The binder covers a largely hydrophobic stretch of β-strands on the target, a CopG family transcriptional regulator from Bacillales. Glycines leave shallow hollows in this surface, lysines line its rim, and one strand has its backbone edge exposed. Nothing described here comes from a binding experiment: the structures and the outcomes are all predictions.

Target sequence: MAETEKITINMNVVDLGKVDLLVEQGFYSNRTDFIKTSIRNQLSIHANVVDNIITDKSYVIGVSHYNRESLEKVLEQNKILDIKVVGMLVFADDIDEELAIKTIKSLKVFGVLKATPEIKKVLKQ

Starting binder, a minibinder of 94 residues: SDEEYEKIEKLLKEKGFTKEEIEKIMKKAKELAEKYKKEGPELAKFFLKMIIAFLEDEPYYEASEKVEKFFEKYMDEIKDFMLEIMEIIEKKNQ

A model of the two together, with the target as the first chain:
């Protein structure tokens, strides 16, 4: 279940008046609906930029290892991984399915992949 | 074998490699494949299929202990070869 957090902002009263007119006319259910919709629209406009900032690309020729600790660091940094390996990729058995789903955006292996069947399944391997 | 070599050559042409570049890459691929064939015919075949998969951008991997040990033994050689291919691809795209 997604977490929510309250924010408090000061807004121009003329702008709020215009928002209130739109709510009154039925374009939005309330002020909050207008604000949430506006934020979602702006995030959509910037979606490619946000994706580029949070995606760490790992393109390795050789051997790569990931374990719970290394993936937890990715999660702490609010990052997600694009992984491409020519060689050998090892996912340690201390990685649970939820952690892998949250931290690995894509995976392309040319060579050897060592991972539990459960991890291979959730990463669609 | 001849099927894999023909496929690699075709994919290199599709990526814009020159005749000289293709000849250099194919010579090296054949030398390495013949070397790896002495360790096992299946390893040479795996090596050639891996090159094809890389050029097609379609993942190809195994988890067998024999293939794992093969990579551990020859990783530096395979790395140098794959880097040569990637440098040519990068040069042509940018």

At the outset, the binder's short strand, Tyr60 to Glu62, forms backbone hydrogen bonds with target Val109, Gly111 and Leu113. Its third helix lies over target Phe110, and its fourth runs across target Ile61 and Met88. In each round, a script makes replacements in the parent sequence, meaning the best design up to that point, and the variant is compared with that parent.

## Round 1: A63S/E72W

Binder Ala63, just past the strand, grazes target Val112, Leu113 and Lys120, while Glu72 in the fourth helix brushes target Met88. With A63S/E72W the design ranks better and becomes the parent sequence. Ser63 hydrogen-bonds to the target's Leu113 backbone and to Lys120, and Trp72 rests against target Val63 and Met88. Both pairings make chemical sense, a hydroxyl beside polar groups and a broad ring over a hydrophobic patch, so either could explain the gain.

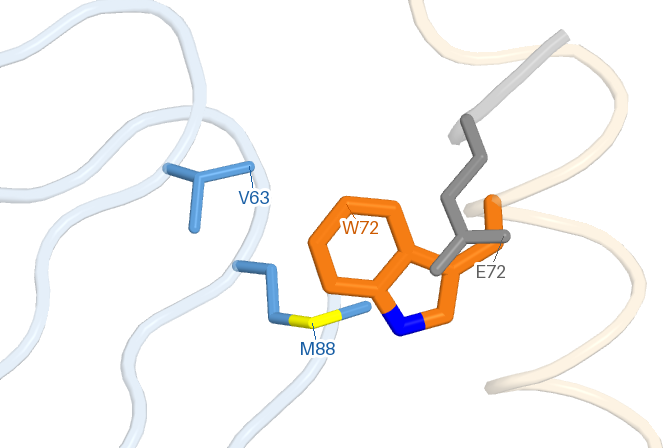
E72W beside target Val63 and Met88, with the old side chain gray, the new one orange and target residues blue. Dashes in these pictures mark polar contacts in a single prediction; a bond that most other predictions lack is treated as absent in the text.

## Round 2: A53V/P59L

A53V/P59L alters binder Ala53, at the fringe of target Phe110, and Pro59, which leans on target Lys108. The variant is expected to be a much weaker binder and is dropped. It has no reliable modelled position on the target. Valine may crowd the helix, or losing proline may loosen the loop leading into the strand.

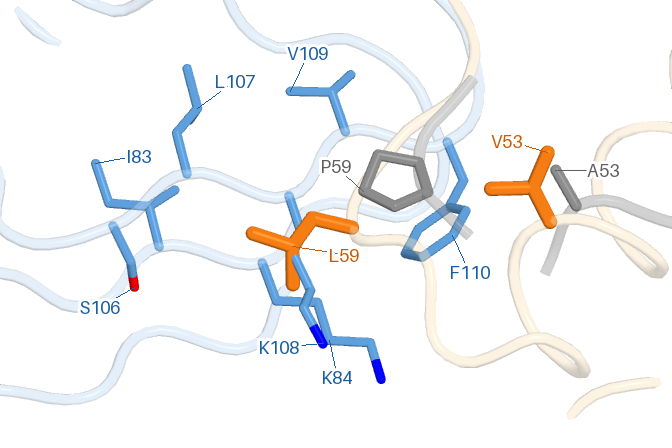
A53V/P59L, overlaid on the earlier design's pose, near target Lys108, Val109 and Phe110.

## Round 3: F54Q/E58S

Binder Phe54 lies against target Val86 and Phe110, and Glu58 only skims that phenylalanine. Computed binding goes down sharply with F54Q/E58S, so the parent stays. No dependable complex emerges. Removing an aromatic ring from a hydrophobic contact is the likelier cause, although the serine is not tested alone.

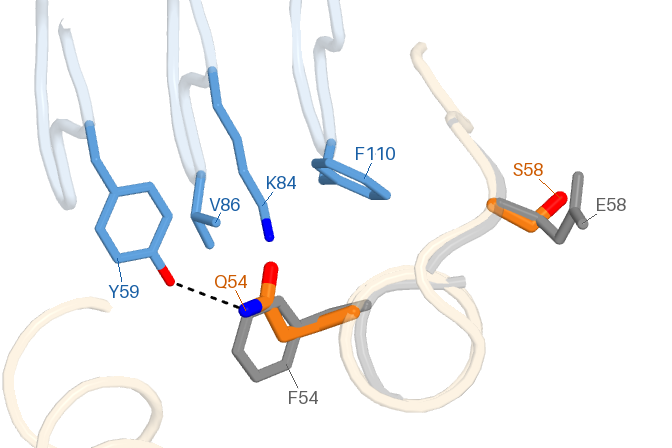
F54Q/E58S with target Tyr59, Lys84, Val86 and Phe110.

## Round 4: M86K

Near the end of the fourth helix, binder Met86 contacts target Tyr59 and Ile61. M86K is predicted to improve binding and is carried forward. Lys86 keeps both partners, and binder Met50 gains contact with target Val86. Lysine's hydrocarbon stem can probably stand in for methionine while its charge faces water, though the contacts do not fully explain the gain.

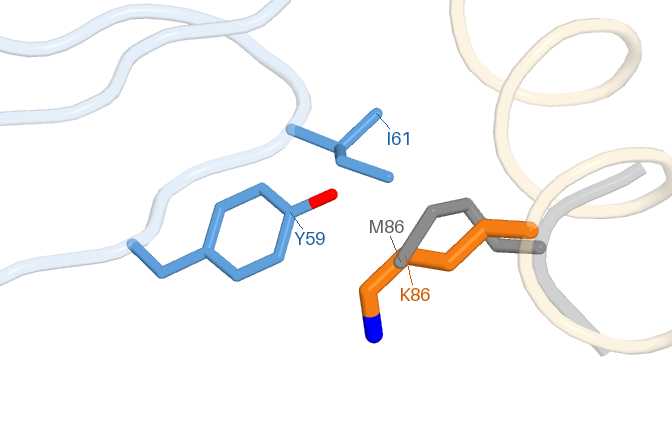
M86K next to target Tyr59 and Ile61.

## Round 5: Y61Q/L83Y

Y61Q/L83Y replaces binder Tyr61, which covers target Val109, Val112 and Leu113, and Leu83, which meets target Ile61. The pair ranks far worse and is discarded. Tyr83 still reaches the isoleucine. Gln61 gains a hydrogen bond to target Gln125 but lets go of Val112, and binder Glu62 and Ser63 lose their bonds to the target's Leu113 backbone. This suggests that the tyrosine at 61 helps hold the paired strands together.

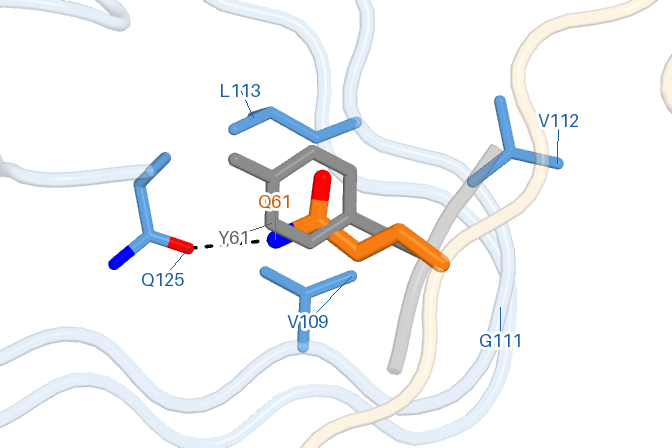
Y61Q among target Val109, Val112, Leu113 and Gln125.

## Round 6: S63L

Binder Ser63 hydrogen-bonds to the target's Leu113 backbone and Lys120. On its own, S63L is predicted to impair binding severely, and serine stays. The variant cannot be placed with confidence. Leucine offers no hydroxyl and is probably too bulky for a spot that has accommodated alanine and serine.

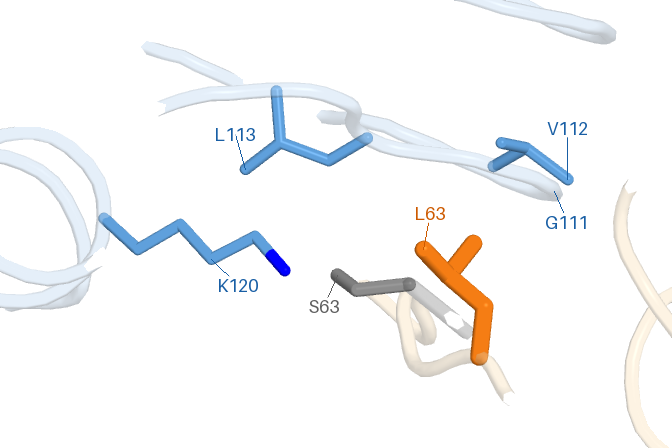
S63L near target Leu113 and Lys120.

## Round 7: M50V/F71Y

Binder Met50 reaches target Val86, Phe110 and Gly111, and Phe71 lies over target Gly87, Met88 and Val112. Computed binding goes up with M50V/F71Y, making this the new parent sequence. Val50 gives up the target valine but keeps its other partners, and Tyr71 retains the contacts of the old ring. A compact hydrophobic group and a flat ring seem suited to these glycine hollows, but the contacts leave the source of the gain unclear.

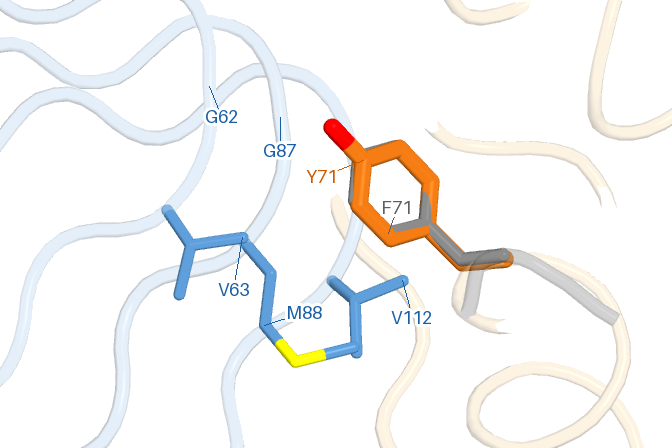
F71Y over target Gly87, Met88 and Val112.

## Round 8: E58K/K79I

In E58K/K79I, the outgoing binder residues are Glu58, on the margin of target Phe110, and Lys79, which lies along target Ile61 and Gly62. The result ranks far worse than the parent, which is retained. No trustworthy arrangement is found. The charge reversal may be unwelcome near the target's lysines, or branched isoleucine may fit poorly where a flexible chain lay.

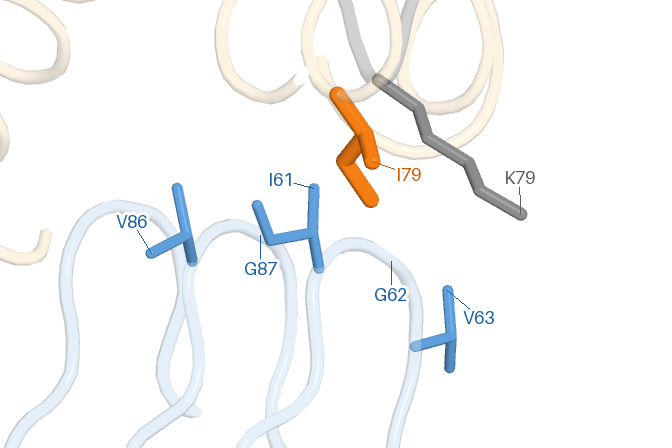
K79I, superimposed on the earlier design's pose, beside target Ile61 and Gly62.

## Round 9: Y61L

Y61L changes only binder Tyr61, the residue spanning target Val109, Val112 and Leu113. A much weaker binder is expected, and the replacement is rejected. Its placement on the target is uncertain. Hydrophobicity alone is evidently insufficient here: leucine probably lacks tyrosine's reach and flat face, and it favors strands less.

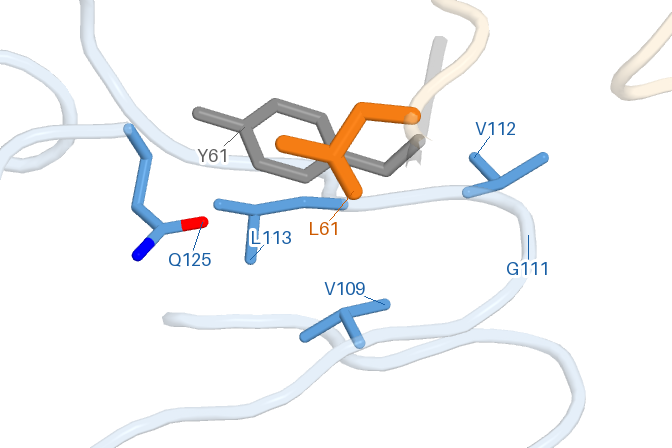
Y61L with target Val109, Val112 and Leu113.

## Round 10: Y61F/E68T

Binder Tyr61, against target Val109, Val112 and Leu113, now changes together with Glu68, which forms a salt bridge to target Lys114. Y61F/E68T sends computed binding down steeply and is not kept. Phe61 preserves the ring's contacts, whereas Thr68 touches the lysine without pairing with its charge. Binder Asp57 also loses its salt bridge to target Lys84. Weaker charge pairing is a plausible cause, though the missing tyrosine hydroxyl may matter too.

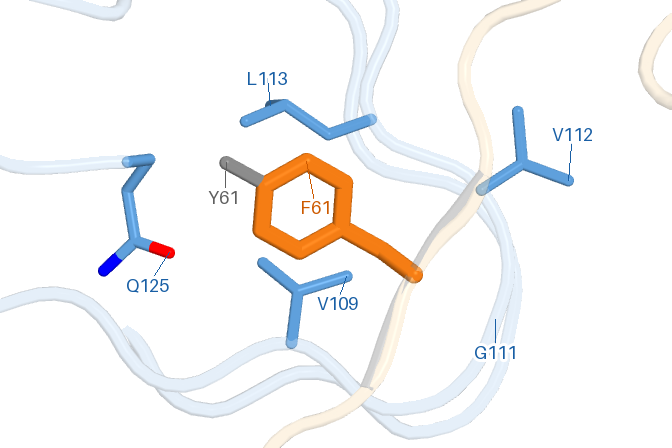
Y61F near target Val109, Val112 and Leu113, with the old binder overlaid on the new pose.

## Round 11: V50A/E58A

Binder Val50 sits against target Phe110 and Gly111, and Glu58 brushes Phe110. Trimming both, as V50A/E58A, is predicted to impair binding greatly, so the parent stands. Ala58 remains peripheral, while Ala50 has no lasting hold on the target. Alanine is probably too short to fill the space that valine or methionine occupies.

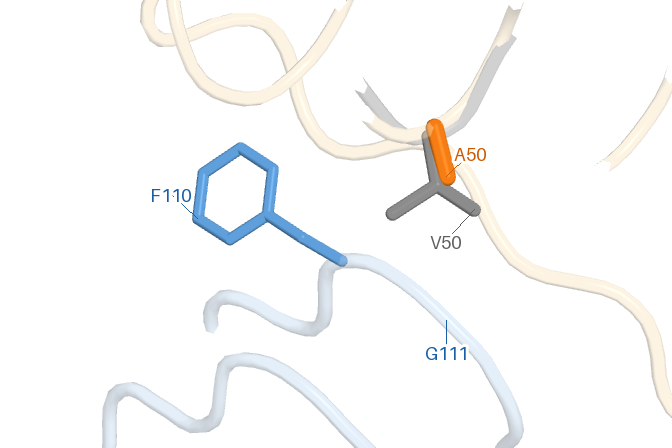
V50A beside target Phe110 and Gly111.

## Round 12: Y60F/K79L

Binder Tyr60 bonds through its backbone to target Val109 and Gly111, and Lys79 contacts target Ile61 and Gly62. The Y60F/K79L variant ranks far worse and is set aside. Phe60 keeps the backbone bonds, and Leu79 even adds target Val86 to its partners. Binder Val50 slips off target Gly111 and Pro59 off target Phe110, but these shifts hardly explain so large a loss.

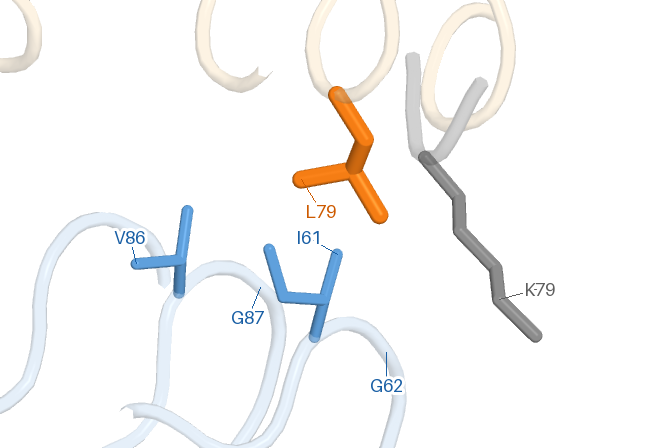
K79L among target Ile61, Gly62, Val86 and Gly87.

## Round 13: A53L/Y71R

A53L/Y71R exchanges binder Ala53, in contact with target Phe110, and Tyr71, which covers target Gly87, Met88 and Val112. Computed binding goes down by a wide margin, leaving the parent in place. The prediction gives no credible complex. Leucine may overfill the alanine's space, and arginine would bring a charge onto a nonpolar surface.

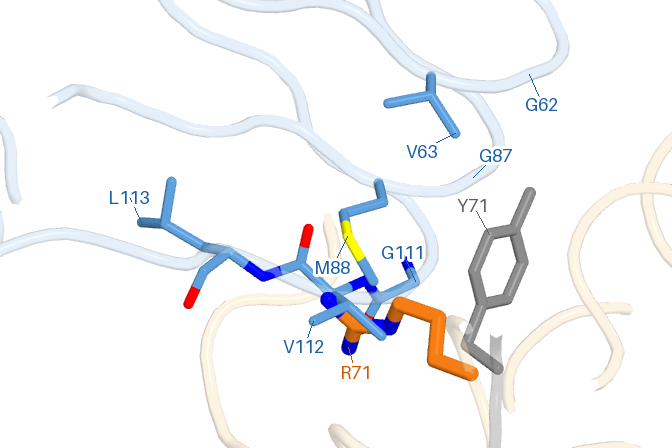
Y71R, laid over the earlier design's pose, near target Gly87, Met88 and Val112.

## Round 14: I51T/L83Q

Binder Ile51 has no persistent contact with the target, while Leu83 touches target Ile61. I51T/L83Q is expected to give a stronger binder and becomes the parent sequence. Thr51 stays clear of the interface, and Gln83 keeps the isoleucine contact. Elsewhere, binder Phe54 gains target Phe110, Glu68 gains target Met88, and Tyr71 trades that methionine for target Gly111. The benefit may be indirect, through a small resettling of the helices.

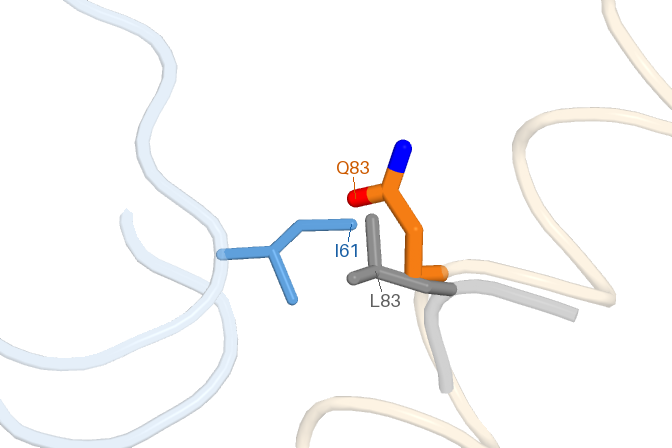
L83Q next to target Ile61.

## Round 15: F54M/M75Q

Binder Phe54 meets target Val86 and Phe110, and Met75 spreads across target Gly62, Val63, Gly87 and Met88. With F54M/M75Q the design ranks far worse, and neither replacement is adopted. Met54 keeps only the target's Val86, and Gln75 merely grazes its Val63. Hydrophobic coverage shrinks at both sites, which probably accounts for the loss.

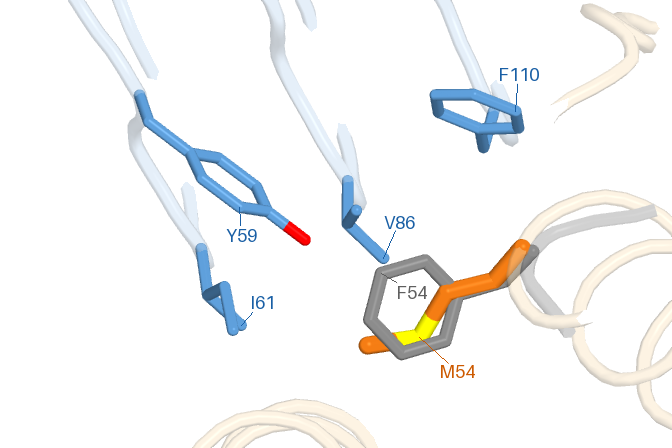
F54M with target Val86 and Phe110.

## Round 16: Y61L

Y61L returns in the updated parent, where binder Tyr61 still lies on target Val109, Val112 and Leu113. It is again predicted to impair binding heavily, and tyrosine is retained. Once more the binder has no convincing placement, so the intervening changes do not seem to relieve its dependence on this side chain.

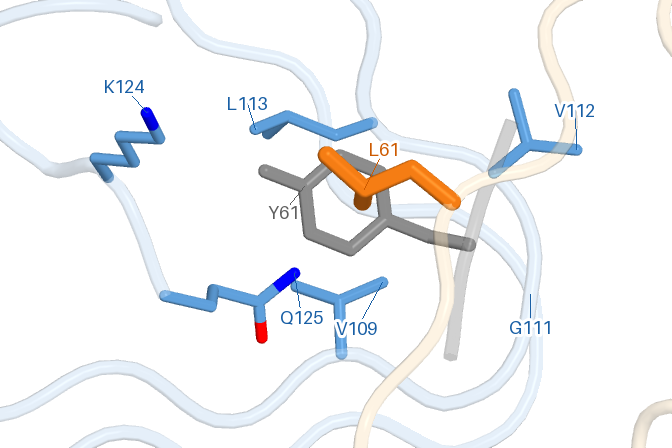
Y61L near target Val109, Val112, Leu113 and Gln125.

## Round 17: P59Q/Y71D

Binder Pro59 rests on target Lys108 and Phe110, and Tyr71 on target Gly87, Gly111 and Val112. P59Q/Y71D is expected to be a far weaker binder and goes no further. The model cannot settle on a complex. As in earlier rounds, giving up the rigid proline or putting a charge at 71 could be responsible.

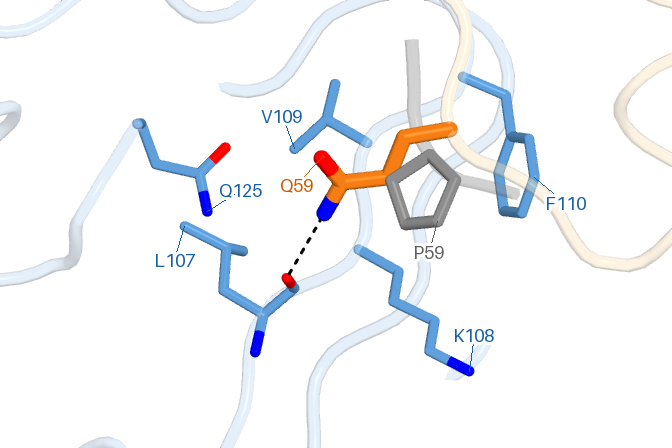
P59Q, superimposed on the earlier design's pose, beside target Lys108 and Phe110.

## Round 18: V50A/E68Q

V50A/E68Q alters binder Val50, against target Phe110 and Gly111, and Glu68, which touches target Met88 and pairs with Lys114. Computed binding goes down a long way, and the parent is unchanged. Ala50 only skims the glycine, while Gln68 keeps both neighbors but loses the salt bridge. Since glutamine nearly matches glutamate in shape, any cost at 68 probably comes from the missing charge.

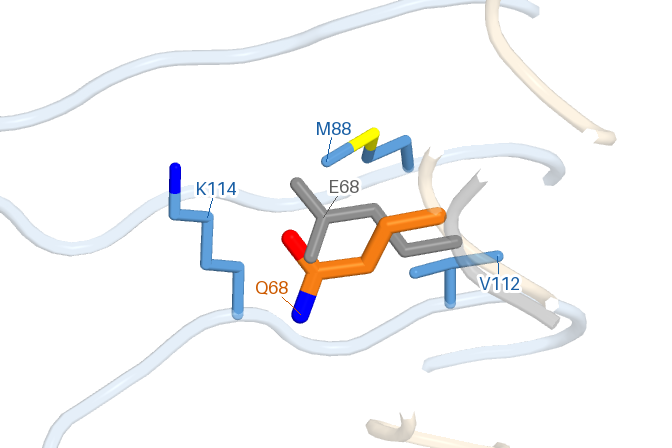
E68Q beside target Met88 and Lys114.

## Round 19: V50A/S63T

Binder Val50 contacts target Phe110 and Gly111, while Ser63 bonds to the target's Leu113 backbone and touches Lys120. V50A/S63T ranks worse and is not carried forward. Ala50 makes only glancing contact with the phenylalanine. Thr63 hydrogen-bonds to the lysine and leans on the leucine, but loses the backbone bond. Both the shorter side chain at 50 and the extra methyl at 63 may contribute.

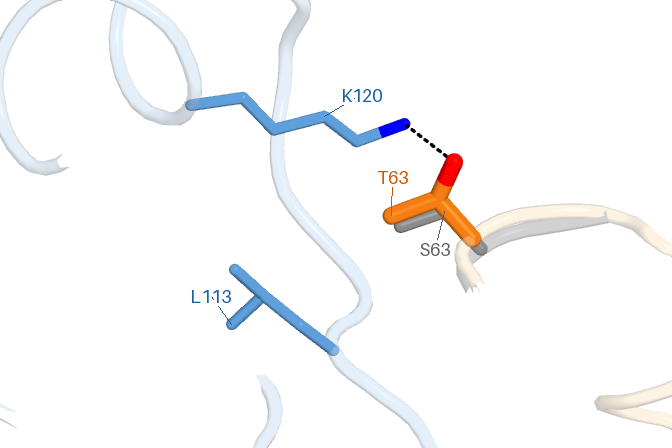
S63T with target Leu113 and Lys120.

## What this target wants from a binder

The best design is the one from round 14, carrying M50V/I51T/A63S/F71Y/E72W/L83Q/M86K. It ranks far better than the start, and its interface is predicted with confidence.

Final sequence: SDEEYEKIEKLLKEKGFTKEEIEKIMKKAKELAEKYKKEGPELAKFFLKVTIAFLEDEPYYESSEKVEKFYWKYMDEIKDFMQEIKEIIEKKNQ

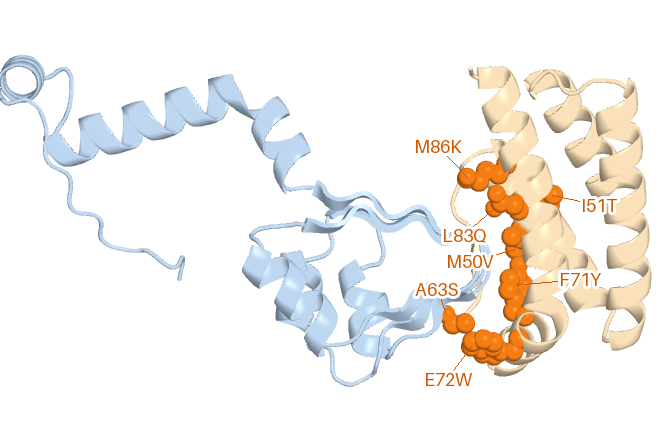
The whole final complex, with the target pale blue, the binder pale orange and side chains that differ from the start as orange spheres.

The predictions favor a binder whose residues 60 to 62 pair with the target's exposed strand, with tyrosine at 61 covering target Val109, Val112 and Leu113. At binder position 63 they favor a small serine that can bond to the target backbone. Leucine at either 61 or 63 is the clearest thing to avoid, since each is tested alone.

The remaining preferences rest mostly on paired replacements and are less certain. Around target Phe110, the favored binder has valine at 50, alanine at 53, phenylalanine at 54 and proline at 59. Over the patch around target Gly87 and Met88, it has aromatic rings at 71 and 72 and methionine at 75. At the rim, binder Asp57 pairs with target Lys84 and Lys108, and Glu68 with target Lys114, while long polar side chains at binder positions 79, 83 and 86 lie against target Ile61.

The predictions argue against shrinking binder position 50 to alanine, enlarging 53, removing the ring at 54 or the charge at 68, and placing a charge at 71. Nor do they favor extra hydrophobicity everywhere: it belongs over the target's nonpolar center, with polar side chains at the edges.